# Side-chain preferences at a minibinder interface with urea carboxylase

The target was urea carboxylase from *Mycobacterium*, represented by a sequence that may cover only one domain of the enzyme.

Target sequence: MTTAATAALVPGAVILDQTVAARASWSAVVAAGDVLTIADLYGNQAVDCLLYSAADTSVRYSAPETIRRQGRITLTTGSVLRADTGMALMTVVDDEVGAHDTLGGACSKESNTLRYGPHTWSQHGCKENFLIEGARHGLGARDLSSNINWFMNVPVDPDGALGIVDGLSAPGKRVAVRAEVETLVLVSNCPQINNPCNGFDPTPVQMIVTRPAQAGGA

Its binding site centred on a helix bearing the nonpolar residues Leu131, Ile132 and Ala135 between the charged Glu128 and Arg136. Nearby lay the stretch from Gly138 to Asp143 and a strand containing Ser25. The starting design was a helical minibinder of 66 residues.

Starting sequence: EELISKEEFTRLTRERHEWMERESGVKLTKEQKEAWIEKVFDEYSEGNPDPDYVTKEQFLEAIGLA

Here is the predicted structure of the unmutated complex.
Amino acid sequence: MTTAATAALVPGAVILDQTVAARASWSAVVAAGDVLTIADLYGNQAVDCLLYSAADTSVRYSAPETIRRQGRITLTTGSVLRADTGMALMTVVDDEVGAHDTLGGACSKESNTLRYGPHTWSQHGCKENFLIEGARHGLGARDLSSNINWFMNVPVDPDGALGIVDGLSAPGKRVAVRAEVETLVLVSNCPQINNPCNGFDPTPVQMIVTRPAQAGGA
Amino acid sequence: EELISKEEFTRLTRERHEWMERESGVKLTKEQKEAWIEKVFDEYSEGNPDPDYVTKEQFLEAIGLA
Repeated sequence: MTTAATAALVPGAVILDQTVAARASWSAVVAAGDVLTIADLYGNQAVDCLLYSAADTSVRYSAPETIRRQGRITLTTGSVLRADTGMALMTVVDDEVGAHDTLGGACSKESNTLRYGPHTWSQHGCKENFLIEGARHGLGARDLSSNINWFMNVPVDPDGALGIVDGLSAPGKRVAVRAEVETLVLVSNCPQINNPCNGFDPTPVQMIVTRPAQAGGA
Repeated sequence: EELISKEEFTRLTRERHEWMERESGVKLTKEQKEAWIEKVFDEYSEGNPDPDYVTKEQFLEAIGLA
């Protein structure tokens, strides 16, 4: 089997380098100053993401606070990913795509059934990935917060309607986020097969954590 | 008003955890599963007229089906 692979956007000592299979979940604690690169190895693959302060998981990513503070609805280089308290959890430090969604939410077994019909009821969604991955870290359903959808394109009509279209990324495109505090990252490699957000065919992605030399190499 | 005991909540949640492990590739320890079930049941049952039970709606919300 030939596996696509790429390098981190931000060089440094490699802390972690893993491929996350299509439809699978993943998590890691990223130390302050370390940089997570997320790579869309095959293109057109949404990656749903939750962020928590590792020191206190009640401090968790807020899309409304992030949008309000930056004054724009999409994420790219320079976006500071903020908790509902206003705390900066991570900052987007490099981005090859140009826009990432934080409005579209996470799919679930229930939402698939409602949107696409009863034949989809056996399909798991990102909510299920977050629930099981979160359980590894002692998190329950009430701990799920706003999410980021890396690589996902959610256009907003002039009347405020949200769309779901093909993603903006091409094979090998990456985004990099630096942890501003020690941050627990939960990822769902989106299992969606009922709309174009994954081109109807989920694919693997790559997670690389590097420690830049200027951060002391530790 | 359909009520679900802690015992039934536990049994059903274990089945769902096993399905999710297969789908997501995550493996939880028995201790992680039991701690999760206890925490989540307590969160939903606290404040109910009988805190040894949750409603069907509470159960569905807890496991991500509502």

Each mutant was built from, and compared with, the best design so far, termed the incumbent. All structures and outcomes were model predictions, and experiments might show otherwise.

## Contacts along the central target helix

The change M20Y replaced a methionine in the binder's first helix that rested against target Glu128 and Ile132. Predicted binding suffered severely. The mutant could not be placed reliably on the target, so its contacts were unknown, but a rigid phenolic ring may have fitted poorly where a flexible chain had lain.

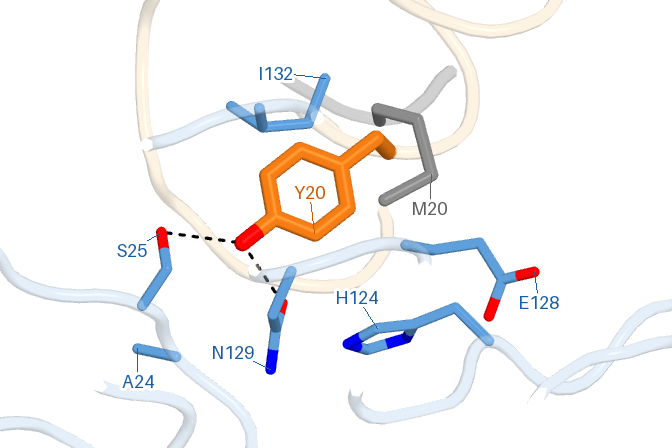
M20Y, with the old side chain in gray, the new one in orange, and target residues including Glu128 and Ile132 in blue. Only one of the repeated predictions is pictured each time, with dashes for its possible hydrogen bonds; the description keeps to bonds found in a majority of the models.

K27R/L28A/L65M altered three binder loop residues. Lys27 had grazed target Arg136, Leu28 had covered target Ile132, Ala135 and Arg136, and Leu65 had met target Lys109. For modelled binding, the combination was highly detrimental, and no dependable complex emerged. Loss of the nonpolar bulk of Leu28 was a plausible cause, although it could not be separated from the other changes.

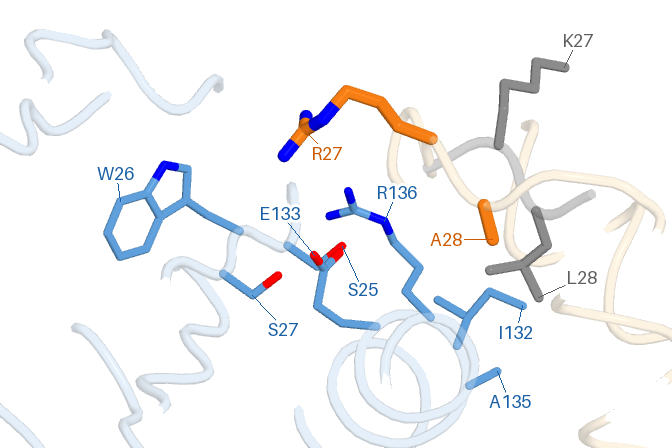
L28A and K27R near target Ile132, Ala135 and Arg136.

L28F changed only the leucine that lay across target Ile132, Ala135 and Arg136. Computed binding was far worse than that of the incumbent, and the binder's position became uncertain. Because both side chains are hydrophobic, the result suggested that size and shape also mattered here.

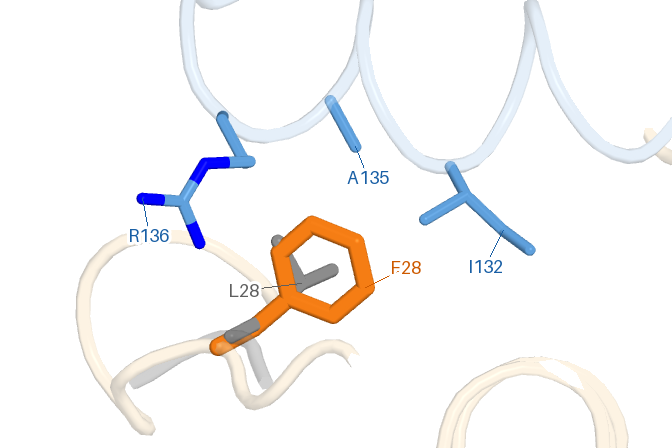
L28F beside target Ile132, Ala135 and Arg136.

In the binder's second helix, Q32W replaced a glutamine that hydrogen-bonded to the backbone of target Arg136. With tryptophan in place, predicted affinity fell sharply. No trustworthy structure was available to explain this, but the bulky indole may have been unable to reproduce the hydrogen bond of the slender amide.

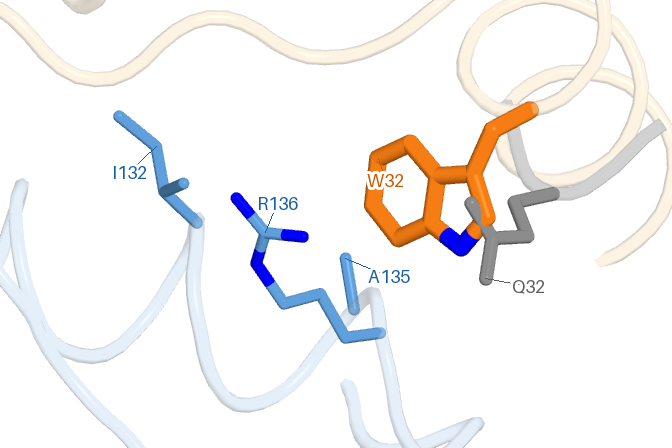
Q32W alongside target Ile132, Ala135 and Arg136.

## The binder's third and first helices

G64Y added a side chain in the third helix, where glycine had only skimmed target Lys127, Glu128 and Leu131. Bearing this change, the binder was predicted to bind more strongly, and it became the incumbent. Tyr64 itself made only marginal contact with target Glu110. Elsewhere, binder Met20 reached target Leu131, binder Leu65 reached target Lys127, and binder Glu61 paired with target Arg142, while binder Lys39 lost its salt bridge to target Asp143. The benefit may have come from this resettling, or from replacing a flexible glycine within a helix.

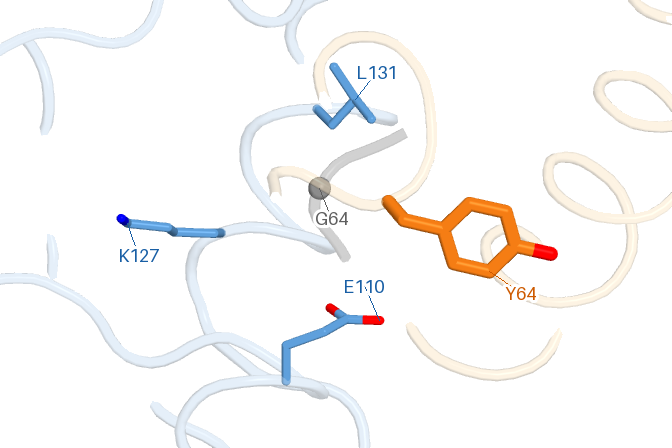
G64Y with target Glu110, Lys127 and Leu131.

With Tyr64 retained, M20F replaced the methionine now lying against target Leu131 and Ile132. This mutant greatly underperformed the incumbent in modelled binding and yielded no reliable arrangement. Since phenylalanine lacks the hydroxyl of tyrosine, the aromatic ring seemed the likely difficulty in both Met20 mutants.

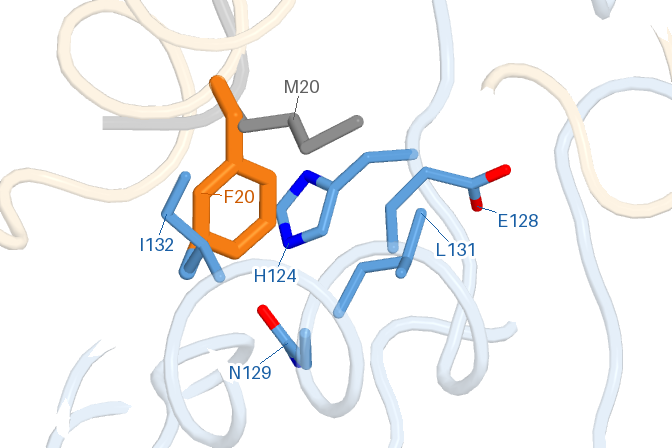
M20F among target Glu128, Leu131 and Ile132.

## The loop after the binder's first helix

V26Y replaced a loop valine in contact with target Ile132 and Arg136. Binding was predicted to suffer greatly. The mutant's placement was too doubtful for contacts to be assigned, although a large ring may have been hard to accommodate between the loop and the target.

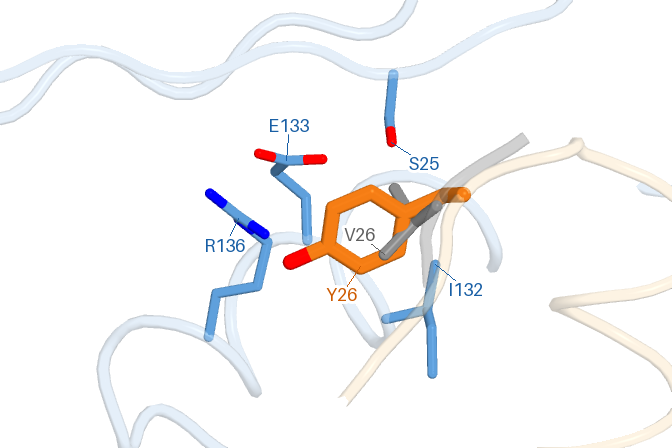
V26Y overlaid on the incumbent's pose, near target Ser25, Ile132 and Arg136.

V26N exchanged the same valine, with its contacts to target Ile132 and Arg136, for a small amide. For computed binding the change was beneficial, and it was carried forward with Tyr64. Asn26 hydrogen-bonded to both the backbone and the side chain of target Ser25, which probably tied the loop to that strand. Among other shifts, binder Arg16 gained a salt bridge to target Glu110, while binder Glu61 lost its bridge to target Arg142.

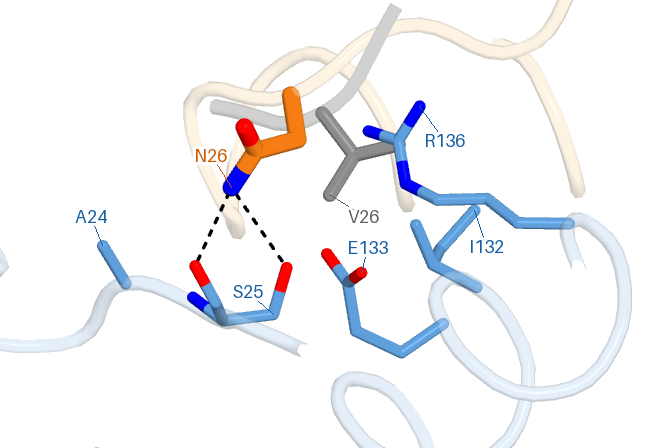
V26N with target Ser25, Ile132 and Arg136.

## The binder's second helix around target Gly140

V40Q replaced a valine that sat against target Gly140 and Ala141. Predicted binding was worse than that of the incumbent. Gln40 hardly engaged either residue, binder Trp36 lost contact with target Ala141, and binder Lys39 lost its packing against target Leu139 and Gly140. In this setting the longer polar chain apparently loosened the local fit without forming a hydrogen bond of its own.

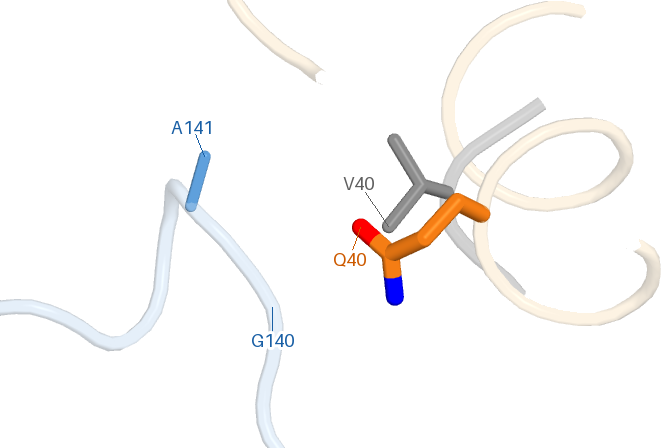
V40Q beside target Gly140 and Ala141.

W36F/Y44W/A66H altered the second helix and the C-terminus. Binder Trp36 had contacted target Ala135, Gly140 and Ala141 and hydrogen-bonded to the backbone of Leu139. Binder Tyr44 had lain against target Arg142, while Ala66 had brushed several target residues, including Ser108 and Lys127. When these changes were introduced, expected affinity fell steeply. Phe36 met target Leu131, Ala135 and Gly140, Trp44 met target Ala141 and Arg142, and His66 scarcely reached target Lys127. The missing indole hydrogen bond may have contributed, but no single change could be blamed.

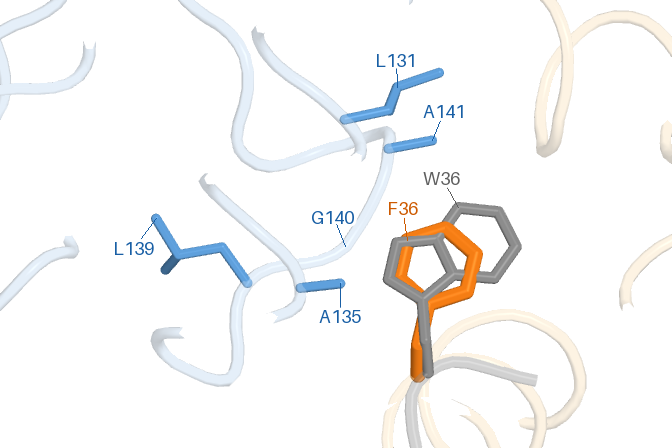
W36F in the triple mutant, with target Leu131, Ala135, Leu139 and Gly140.

W36F alone removed the same tryptophan, which had spanned target Ala135 and the Leu139 to Ala141 stretch. The resulting binder was predicted to bind less strongly. Phe36 contacted target Leu131 and Ala135 but could not donate a hydrogen bond, and binder Val40 came away from target Gly140 and Ala141, probably leaving that stretch poorly held. The milder penalty implied that Y44W, A66H or both had added to the preceding loss.

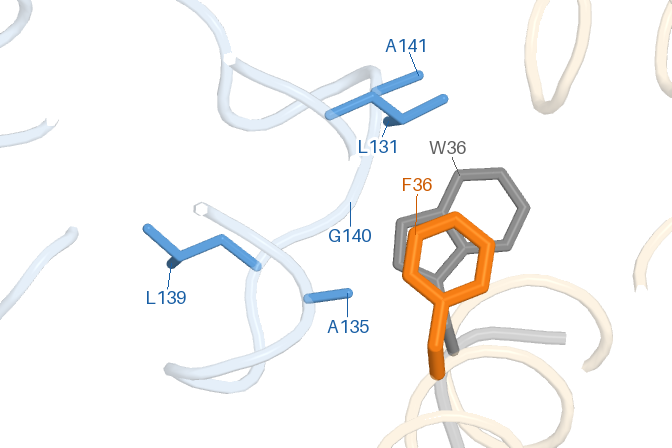
W36F alone, with target Leu131, Ala135, Gly140 and Ala141.

## Positions around the rim of the interface

Y64G restored glycine in place of the tyrosine, which by then leaned on target Glu110. The mutant fell far short of the incumbent in computed binding. Gly64 made only glancing contact with target Lys127, Glu128 and Leu131, and the salt bridge between binder Arg16 and target Glu110 disappeared. This agreed with the earlier inference that Tyr64 supported contacts beyond its own.

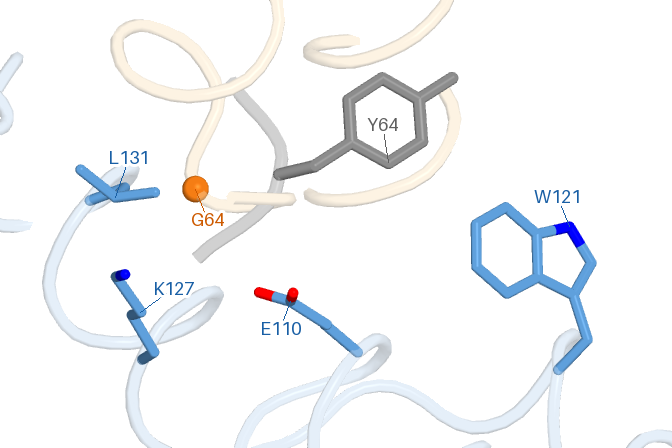
Y64G near target Glu110, Lys127 and Leu131.

H17L replaced a first-helix histidine that only just reached target Ile132. Modelled binding suffered. Leu17 remained equally peripheral, so its own contacts did not explain the result. There were shifts farther away, including lost packing between binder Gln32 and target Arg136 and between binder Trp36 and target Ala141.

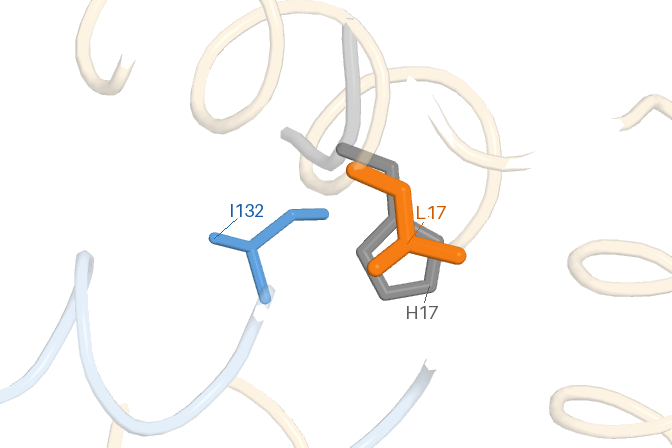
H17L and target Ile132.

Q32D put a shorter, acidic residue in place of the glutamine lying along target Arg136. For predicted binding, this was strongly detrimental. Asp32 made little contact with target Ala135 or Arg136 and formed no salt bridge, despite the opposite charges. Together with Q32W, the result suggested that this position needed the reach of glutamine without added bulk.

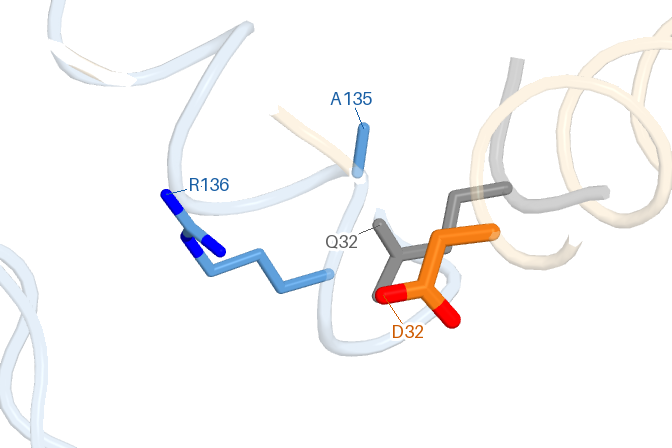
Q32D next to target Ala135 and Arg136.

Y44K replaced the second-helix tyrosine that rested on target Arg142. Expected binding was much worse than that of the incumbent, and no credible bound geometry was obtained. An aromatic ring can lie favorably against arginine, whereas lysine would have removed that surface and brought a like charge close.

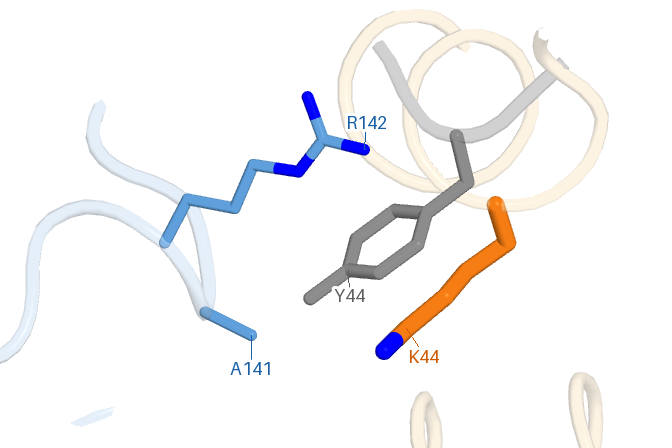
Y44K near target Ala141 and Arg142.

## Contacts across the first two binder helices

R16F/M20A/N26E replaced an arginine that formed salt bridges with target Glu110 and Glu128, a methionine seated on target Glu128, Leu131 and Ile132, and an asparagine hydrogen-bonded to target Ser25. With all three changes present, computed affinity dropped substantially, and the complex could not be modelled with confidence. Charge pairing, nonpolar packing and hydrogen bonding may all have been weakened, but their shares remained unresolved.

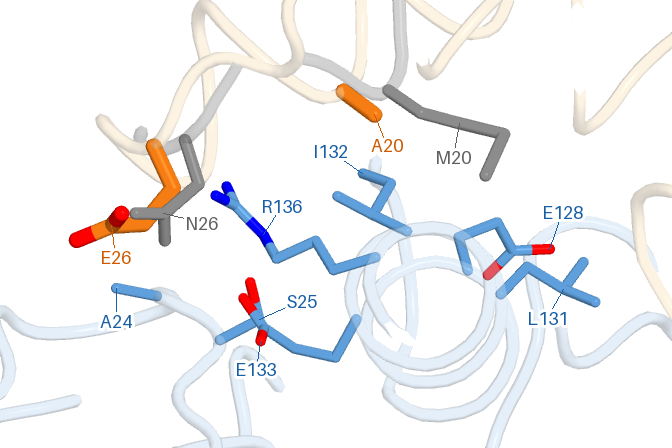
N26E and M20A with target Ser25, Glu128, Leu131 and Ile132.

H17L/W36F/V40Q combined three changes previously made singly. In the incumbent, His17 lay at the fringe of target Ile132, Trp36 hydrogen-bonded to target Leu139 and covered Ala135, and both Trp36 and Val40 touched target Gly140 and Ala141. Bearing all three, the binder was predicted to bind more strongly and became the incumbent, although each change alone had been unfavorable.

Phe36 lay against target Leu131, Ala135 and Gly140, and Gln40 now hydrogen-bonded to the backbone of target Ala141. Binder Gln32 also regained its hydrogen bond to the backbone of target Arg136. The smaller ring may have made room for Gln40, whose new bond could compensate for the one lost with tryptophan. No pair was tested separately, so this coupling remained an inference, and the role of Leu17, still barely within reach of target Ile132, was unclear.

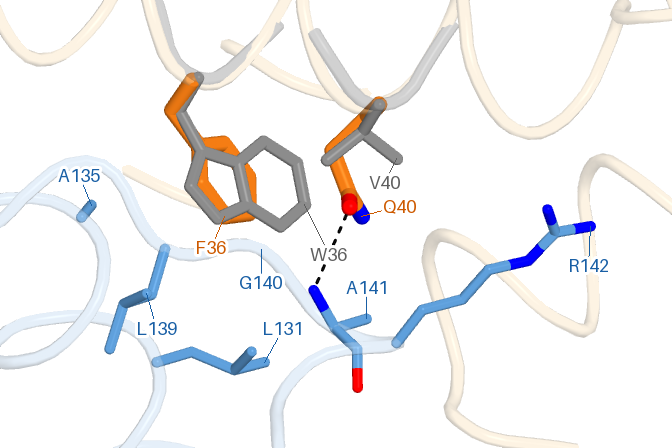
W36F and V40Q with target Leu131, Ala135, Gly140 and Ala141.

## The binder's C-terminal loop

L65F enlarged a leucine that contacted target Lys127 and Leu131. The mutant roughly matched the incumbent in predicted binding, and the change was not retained. Phe65 kept both contacts and added target Ser108, suggesting that there was room for a ring but little to gain from it.

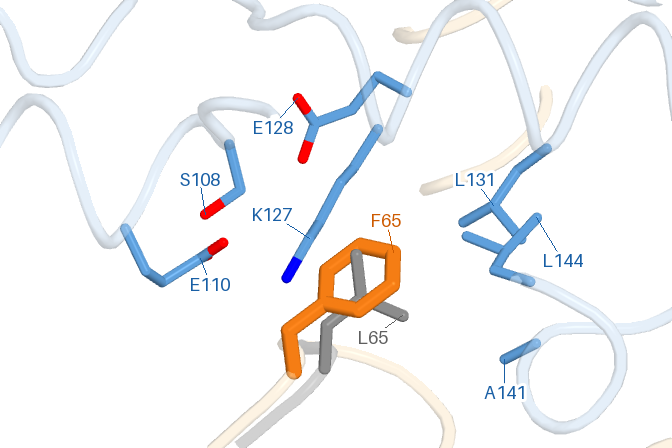
L65F among target Ser108, Lys127 and Leu131.

## The interface as a whole

The best design carried H17L/V26N/W36F/V40Q/G64Y. Its predicted binding was far better than that of the starting design, and its interface was modelled with confidence.

Final sequence: EELISKEEFTRLTRERLEWMERESGNKLTKEQKEAFIEKQFDEYSEGNPDPDYVTKEQFLEAIYLA

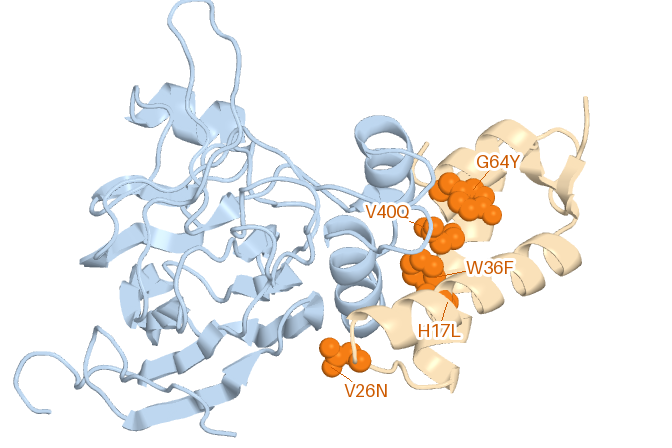
The final complex, with the target in pale blue, the binder in pale orange, and side chains that differ from the start as orange spheres.

The predictions favored medium-sized aliphatic side chains over the target's Leu131, Ile132 and Ala135 patch, supplied by binder Met20 and Leu28. Around these, they favored neutral amides able to reach the target backbone: binder Asn26 at target Ser25, Gln32 at target Arg136, and Gln40 at target Ala141. Gln40 was favored only in combination with Phe36 and Leu17, and tryptophan at 36 with valine at 40 was otherwise preferable.

Aromatic residues suited the rim, with binder Tyr44 against target Arg142 and Tyr64 against target Glu110, while position 65 accepted leucine or phenylalanine. In the final model, binder Arg16 paired with target Glu110 and Glu128, and binder Lys39 with target Asp143, although neither was changed in isolation.

The predictions argued against aromatic bulk at binder positions 20, 26, 28 and 32, a short acid at 32, lysine at 44 and glycine at 64. They also favored judging neighboring positions such as 36 and 40 together, since single changes were a poor guide to the combination.